# Shaping a nanobody against UPF0235 protein Shel_02050

The target is UPF0235 protein Shel_02050 from *Slackia heliotrinireducens*.

Target sequence: MISDTLGPMSSDVTQIPIHATPKAQRNAVAGVKADDTGRLEVQVRVTVAPEGGKANKAVCETLAKAIGVSKSKVSIVRGETSRHKMAQVEAPSADIEAWMDGLPRL

Starting nanobody, numbered sequentially along the chain: DVQLQASGGGSVQAGGSLRLSCVASQNVSSFPVIGWYRQVPGSQRERVALIGSDVINYAGSVEGRFTISRDNAKNSIYLQMNNLKPEDSAVYYCRAYKGRLYWGQGTQVTVSS

Backbone model:
Amino acid sequence: MISDTLGPMSSDVTQIPIHATPKAQRNAVAGVKADDTGRLEVQVRVTVAPEGGKANKAVCETLAKAIGVSKSKVSIVRGETSRHKMAQVEAPSADIEAWMDGLPRL
Amino acid sequence: DVQLQASGGGSVQAGGSLRLSCVASQNVSSFPVIGWYRQVPGSQRERVALIGSDVINYAGSVEGRFTISRDNAKNSIYLQMNNLKPEDSAVYYCRAYKGRLYWGQGTQVTVSS
């Protein structure tokens, strides 16, 4: 279930596991895919090189656009230097679950 | 803002069919996610069927029996419910996501043995 993927949060803040792919052809949320442990990760593609600050900014902007929230509501809270990241979104978990339910399974 | 109006509920014998409709106040293709949820009293609302970007998702309990569809000309989505069972009895809600969640009012489906 999508709800099993989301980390602990308050009613207005939701954490989302991410797999980031740098140097992609375009910025996009491609879908969800299970990692080696079976945990679903939202697949985010960004055009920039993997240098941490620029990649993280592009990931947050790409997520915010796809979810339909302000860029200021999205941040990286874990895995700043890893392709496996935890994003935090200032939005209720029900909204994020609804958004994730519409993503392709890769 | 988005308004959603669900209709088509009713009473039917087990094995019967019903078709639910949900009319949106704007083009249904403009919603990244739109679909149907249901709720039995005392339980949480549960997903029934959703139309997303390039996917349609069904709850396992309805797969093969229910079909969600979209009619952009009528700003509507539909839920065709075949081979209905008593456990399908619930209030059915249309729900859309576009930046935030929007819910329609429910329509009651009652399936008798």
């Amino acid at each position: 279930m999508i709800s099993d993927t989301l980390g602990p949060m308050s009613s207005d803040v939701t954490q989302i596991p991410i797999h980031a792919t740098p140097k992609a052809q375009r910025n996009a949320v491609a879908g969800v895919k299970a990692d080696d442990t079976g945990r679903l990760e939202v697949q985010v593609r960004v055009t920039v090189a993997p240098e941490g600050g620029k990649a993280n900014k592009a990931v947050c902007e790409t997520l915010a656009k796809a979810i339909g929230v302000s860029k200021s509501k999205v941040s990286i809270v874990r895995g700043e230097t890893s392709r496996h990241k935890m994003a935090q979104v200032e939005a209720p978990s029900a909204d994020i679950e609804a958004w994730m339910d519409g993503l392709p399974r890769l | 803002d988005v308004q959603l109006q669900a209709s088509g509920g009713g009473s039917v014998q087990a094995g019967g069919s019903l078709r639910l409709s949900c009319v949106a106040s704007q083009n249904v293709s403009s919603f990244p996610v739109i679909g149907w949820y249901r709720q039995v009293p005392g339980s949480q609302r549960e997903r029934v069927a959703l139309i997303g970007s390039d996917v349609i998702n069904y709850a396992g309990s309805v797969e093969g029996r229910f079909t969600i569809s979209r009619d952009n000309a009528k700003n509507s989505i539909y839920l065709q419910m075949n081979n209905l069972k008593p456990e399908d009895s619930a209030v059915y809600y249309c729900r859309a996501y576009k930046g935030r969640l929007y819910w329609g009012q429910g329509t009651q489906v009652t399936v008798s043995s």

All structures and effects here are computed, so each verdict comes from a prediction of the interface and none from an experiment.

## CDR1 and CDR2 around the target's Trp99 to Gly102

Round 1 makes the mutation G52D in the nanobody's CDR2, and the predicted effect is strongly negative. Gly52 just brushes the target's Gly102, at the end of a helix, and with aspartate there the nanobody can no longer be placed reliably. Such a close approach probably leaves little room for a charged side chain. The starting design remains the current lead.

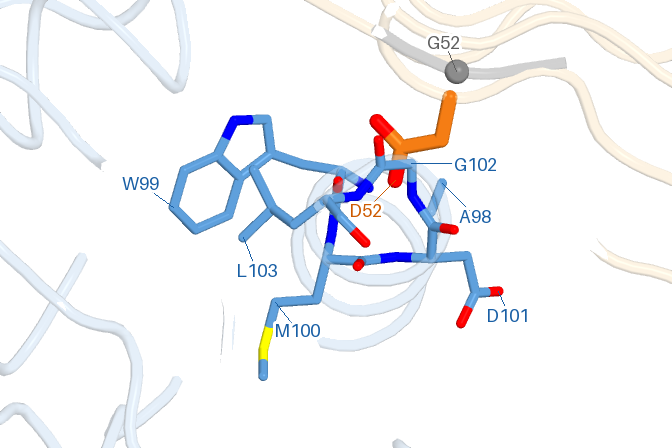
G52D overlaid on the earlier design's pose, with the old side chain in gray, the new one in orange and target residues Ala98 to Leu103 in blue. Here and below, any dashes link polar atoms that lie close in one sampled model; the text follows the consensus of the predictions, so the two can differ.

Round 2 tries P32I in CDR1, with a large positive predicted effect. Pro32 has no consistent contact with the target, whereas isoleucine grazes the target's Ala66, Ile67, Gly68 and Trp99. A branched hydrocarbon plausibly suits this largely nonpolar patch. The contacts are light for so large a gain, so freeing the loop from proline's backbone constraint may also contribute. P32I is carried forward.

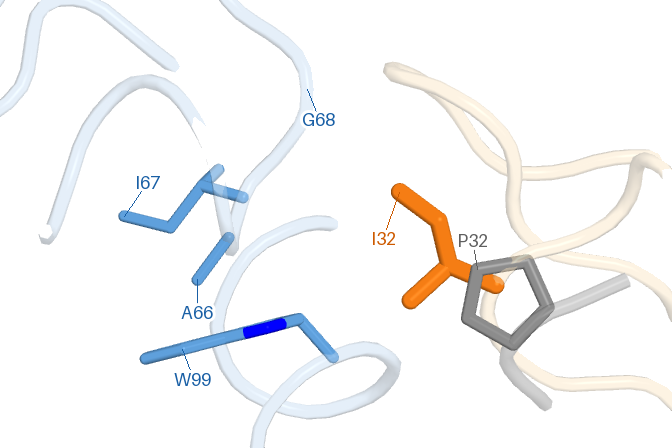
P32I with target residues Ala66, Ile67, Gly68 and Trp99.

## CDR2 and the target's Asp101

In round 3, L50A in CDR2 has a positive predicted effect. Alanine rests against the target's Asp101, as leucine does, but its neighbours gain contacts: the binder's Val33 and Arg47 now meet that aspartate, and Arg47 forms a salt bridge with it. Trimming the leucine seems to give the carboxylate access to a charged partner. The current lead now carries P32I+L50A.

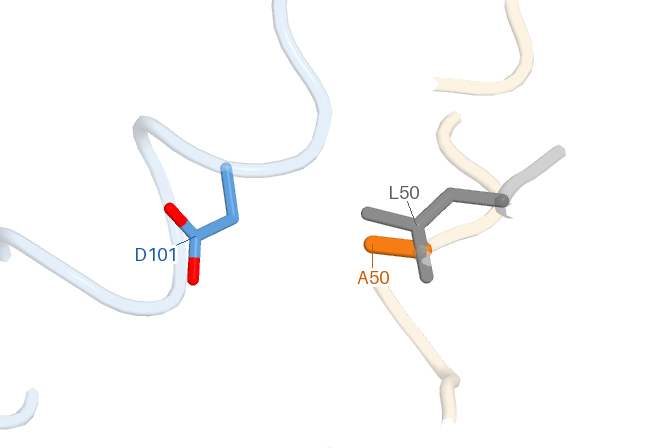
L50A beside the target's Asp101.

Round 4 shortens the same side chain with A50G, and the predicted effect is strongly negative. Where Ala50 sits against the target's Asp101, the glycine variant yields no dependable model of the complex. The methyl group may be needed to fill the space, or glycine may loosen the start of CDR2. Ala50 stays.

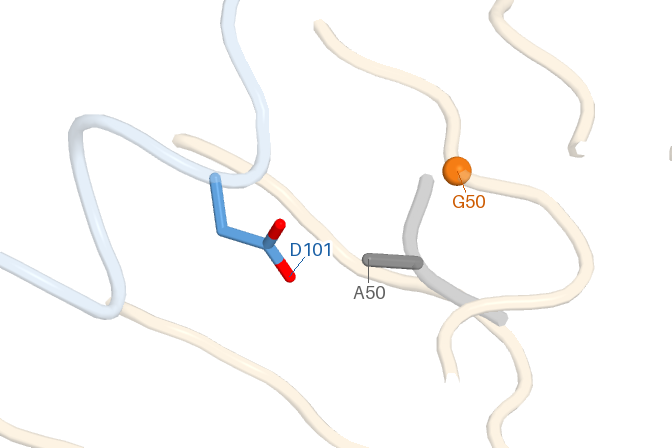
A50G with the target's Asp101.

For N57K in CDR2, round 5, the predicted effect is negative. Asn57 hydrogen-bonds to the backbone of the target's Asp101 and Leu103. Lysine preserves those bonds and also leans on Asp101, but the binder's Val33 and Ala50 lose touch with that residue. The longer side chain may displace its neighbours, a cost apparently not repaid by separating the like charges of binder Arg47 and target Arg105. Asn57 is retained.

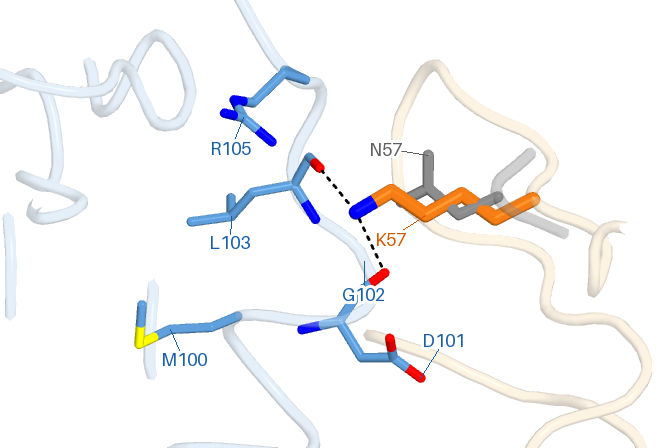
N57K with target residues Met100 to Leu103 and Arg105.

Round 6 tests A50H, whose predicted effect is negative by a wide margin. Histidine still lies against the target's Asp101, but the salt bridge from the binder's Arg47 disappears. That bridge is also missing with leucine, which suggests that bulk at position 50 obstructs the arginine. The current lead keeps its alanine.

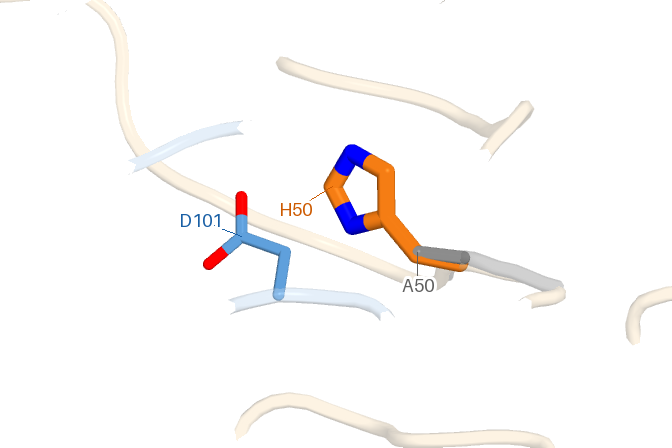
A50H next to the target's Asp101.

Round 7 repeats G52D, now on top of P32I+L50A, and the predicted effect is again strongly negative. Gly52's faint contact with the target's Gly102 gives way to a complex too uncertain to interpret. The mutations acquired since round 1 do not appear to make room for aspartate, so glycine stays.

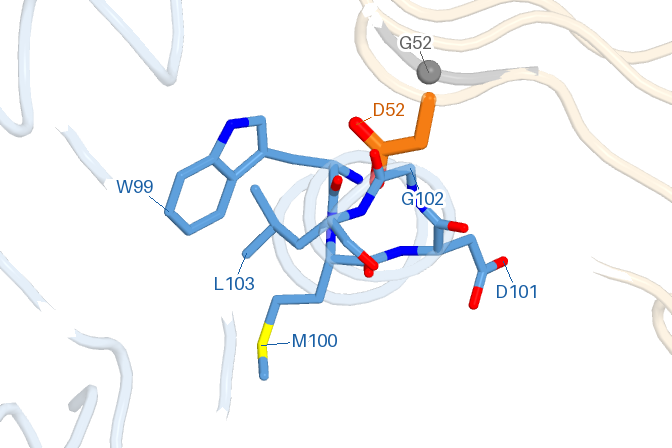
G52D superimposed on the earlier design's pose, with target residues Trp99 to Leu103.

## CDR3 on the helices and CDR2 by the adjoining loop

Round 8 moves to CDR3 with Y97F, which has a large negative predicted effect. Tyr97 nestles among the target's helical residues Ile67, Asp95, Ala98 and Trp99, and hydrogen-bonds to the Ile67 backbone. Phenylalanine holds on to Asp95, Ala98 and Trp99 but loses both the bond and the packing at Ile67. Since only a hydroxyl is removed, that group probably ties the ring to the Ile67 helix. Tyrosine is kept.

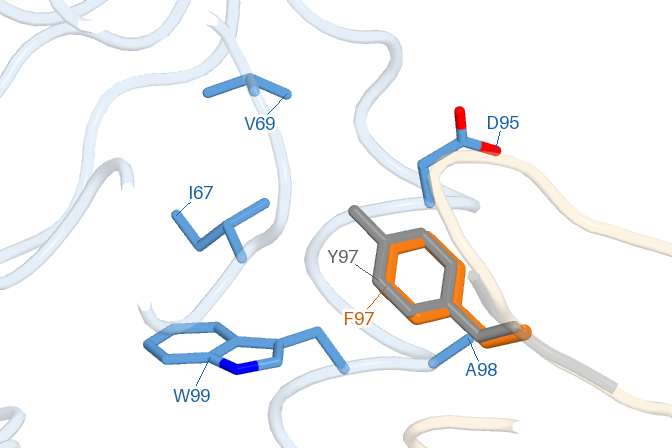
Y97F among target residues Ile67, Val69, Asp95, Ala98 and Trp99.

With V55L in CDR2, round 9 gives a strongly negative predicted effect. Val55 lies against Leu103 and Pro104, in the target loop that follows the helix, while the leucine variant finds no convincing placement. Both side chains are hydrophobic, so leucine's extra length or different branching is the likelier problem. The current lead is unchanged.

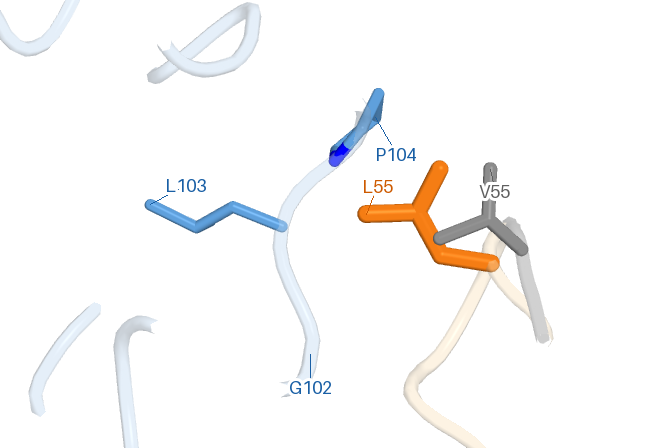
V55L overlaid on the earlier design's pose, with target residues Gly102, Leu103 and Pro104.

Round 10 introduces S53D, also in CDR2, and its predicted effect is strongly negative. In the current lead, Ser53 only skims the target's Gly102, yet with aspartate the arrangement of the complex becomes uncertain. So light a contact does not explain the loss, though added negative charge may be unwelcome on a loop that approaches the target's Asp101. Serine remains.

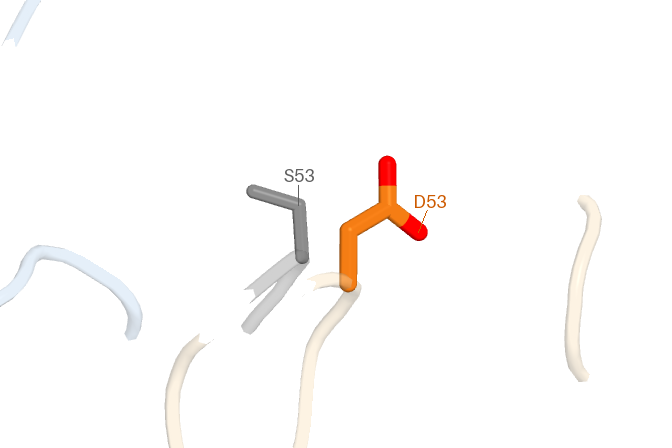
S53D laid onto the earlier design's pose, with no target residue near enough to be drawn.

The mutation in round 11 is N57L, and the predicted effect is large and negative. Leucine cannot reproduce asparagine's hydrogen bonds to the backbone of target Asp101 and Leu103, and it hardly reaches Asp101. The binder's Val33, Arg47 and Ala50 also stop packing against that aspartate. Arg47 gains a hydrogen bond to its backbone, which seems a poor substitute. The mutation is dropped.

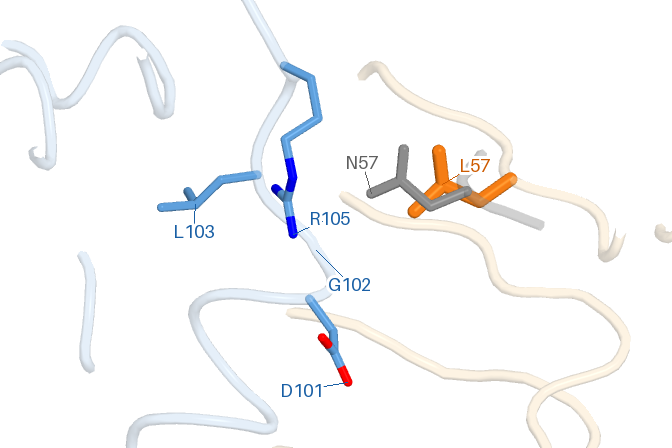
N57L with target residues Asp101, Gly102, Leu103 and Arg105.

Round 12 brings Y97L, for a strongly negative predicted effect. Tyrosine spans the target's Ile67, Asp95, Ala98 and Trp99, but with leucine no trustworthy complex emerges. Leucine lacks both the flat ring and the hydroxyl that bonds to the Ile67 backbone. Together with Y97F, this suggests that hydrophobicity alone is not enough here, and Tyr97 stays.

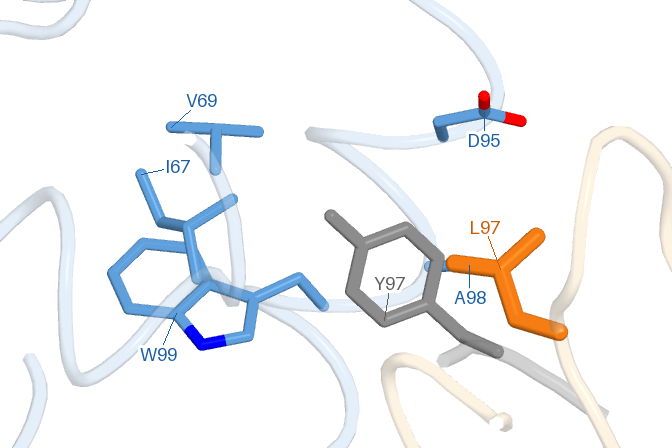
Y97L amid target residues Ile67, Val69, Asp95, Ala98 and Trp99.

## The helical patches at the target's Ala66 and Ala94

In round 13, I32M in CDR1 produces a large negative predicted effect. Of isoleucine's light contacts with target Ala66, Ile67, Gly68 and Trp99, methionine retains only the one with Ala66. The binder's Val33 and Ala50 also come away from the target's Asp101. A compact, branched side chain may seat this loop better than a long, flexible one. The current lead keeps Ile32.

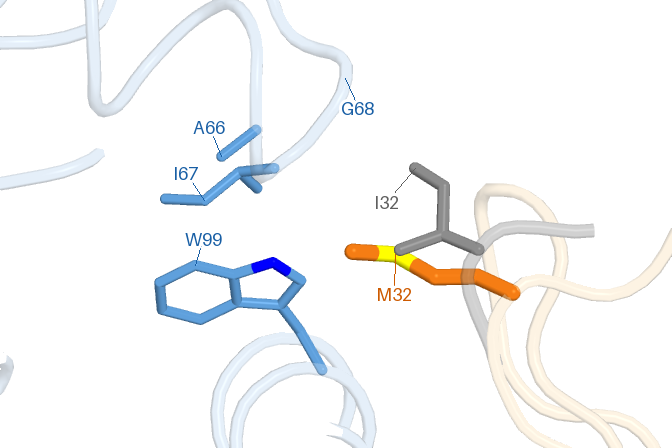
I32M with target residues Ala66, Ile67, Gly68 and Trp99.

Round 14 changes the binder's CDR3 with L101N, and the predicted effect is negative. Leucine covers the target's Ala94, Asp95 and Ala98. Asparagine makes hydrogen bonds to the Ala94 backbone and to Asp95, but packs only against Asp95, and the binder's Val33 loses contact with target Asp101. The new bonds, which must compete with water, apparently do not make up for the nonpolar contact with the alanines. Leucine is retained.

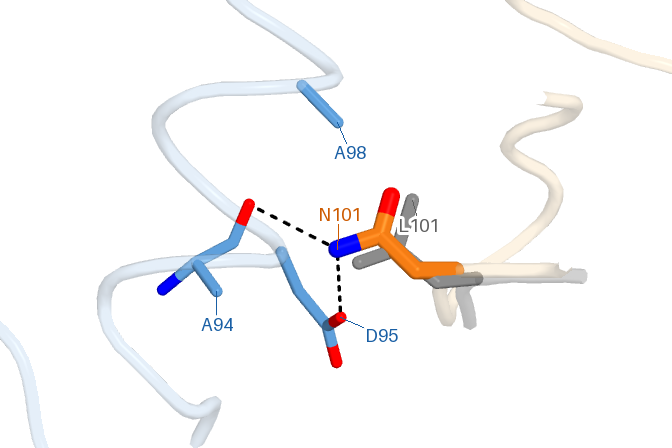
L101N beside target residues Ala94, Asp95 and Ala98.

## The target backbone facing CDR2 and CDR3

Round 15 tries N57D, and the predicted effect is strongly negative. Although aspartate has nearly the shape of asparagine, the hydrogen bonds to the backbone of target Asp101 and Leu103 vanish, leaving a glancing contact with Asp101. The binder's Val33 and Ala50 lose that residue too. A carboxylate cannot donate hydrogen bonds and may be repelled by the target's aspartate, either of which could explain the result. Asn57 stays.

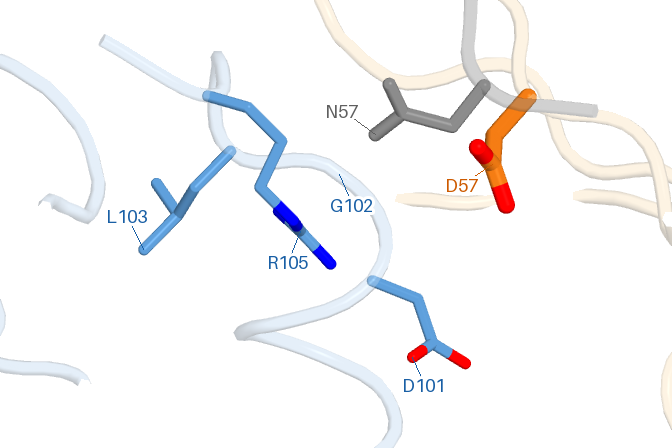
N57D with target residues Asp101, Gly102, Leu103 and Arg105.

Round 16 tries V55S, with a positive predicted effect. Valine contacts the target's Leu103 and Pro104; serine keeps Pro104, gives up Leu103 and adds a hydrogen bond to the Gly102 backbone. A small polar group seems to suit this helix end, where backbone groups often lack partners. The binder's Val33 loses contact with target Asp101 here as well, so that loss alone is unlikely to explain the earlier setbacks. V55S joins the current lead.

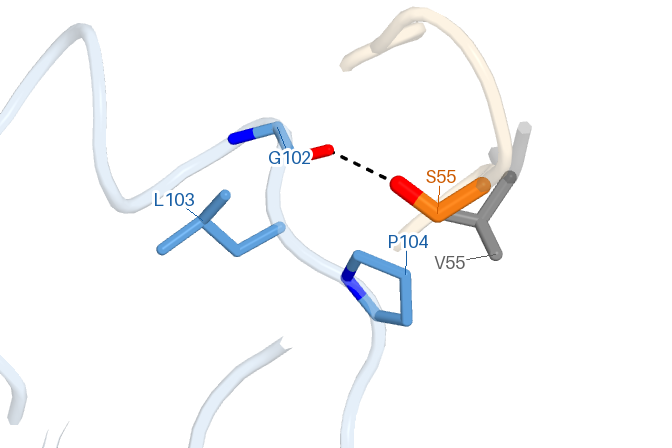
V55S alongside target residues Gly102, Leu103 and Pro104.

Round 17 revisits Y97F with Ser55 in place, and the predicted effect is strongly negative once more. This time phenylalanine keeps all of tyrosine's packing partners on the target, Ile67, Asp95, Ala98 and Trp99, and loses only the hydrogen bond to the Ile67 backbone. That points to the hydroxyl more cleanly than round 8 does. Tyr97 is kept.

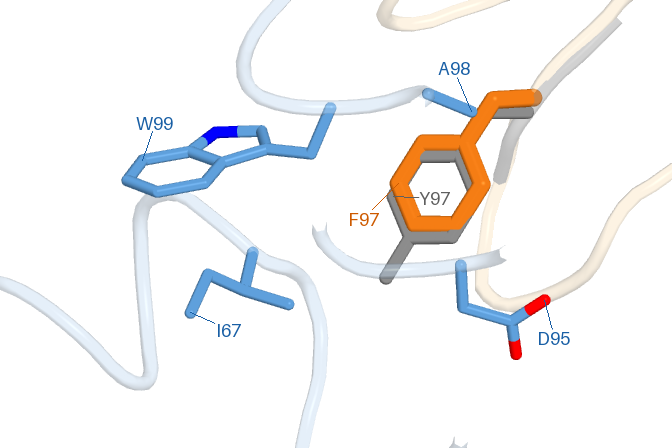
Y97F with target residues Ile67, Asp95, Ala98 and Trp99.

## The interface as a whole

The best design is P32I+L50A+V55S. Its predicted effect relative to the start is strongly positive, and its interface is modelled with confidence.

Final sequence: DVQLQASGGGSVQAGGSLRLSCVASQNVSSFIVIGWYRQVPGSQRERVAAIGSDSINYAGSVEGRFTISRDNAKNSIYLQMNNLKPEDSAVYYCRAYKGRLYWGQGTQVTVSS

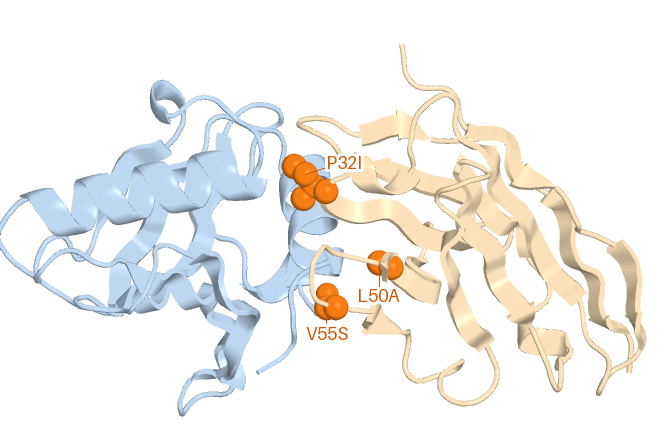
The whole final complex, with the target in pale blue, the binder in pale orange and the side chains that differ from the start as orange spheres.

The predictions favor a binder that surrounds the target's Asp101 without crowding it. In the final model, the binder's Tyr37 hydrogen-bonds to this aspartate, Arg47 and Ala50 rest against it, and the salt bridge comes from Arg95. Alanine does best of the residues tried at position 50, while the roles of Tyr37 and the arginines are untested by mutation.

They also favor hydrogen bonds to the target's backbone: tyrosine at binder position 97 for Ile67, serine at 55 for Gly102, and asparagine at 57 for Asp101 and Leu103. Branched nonpolar side chains complete the site, with the binder's Val33 against target Trp99 and Gly102, and its Leu101 over target Ala94 and Ala98. Isoleucine is preferred at binder position 32, although it is not among the close contacts in the final model.

On the binder, the predictions argue against aspartate at 52, 53 or 57, either glycine or bulk at 50, leucine at 55, lysine or leucine at 57, methionine at 32, asparagine at 101, and giving up the hydroxyl of Tyr97.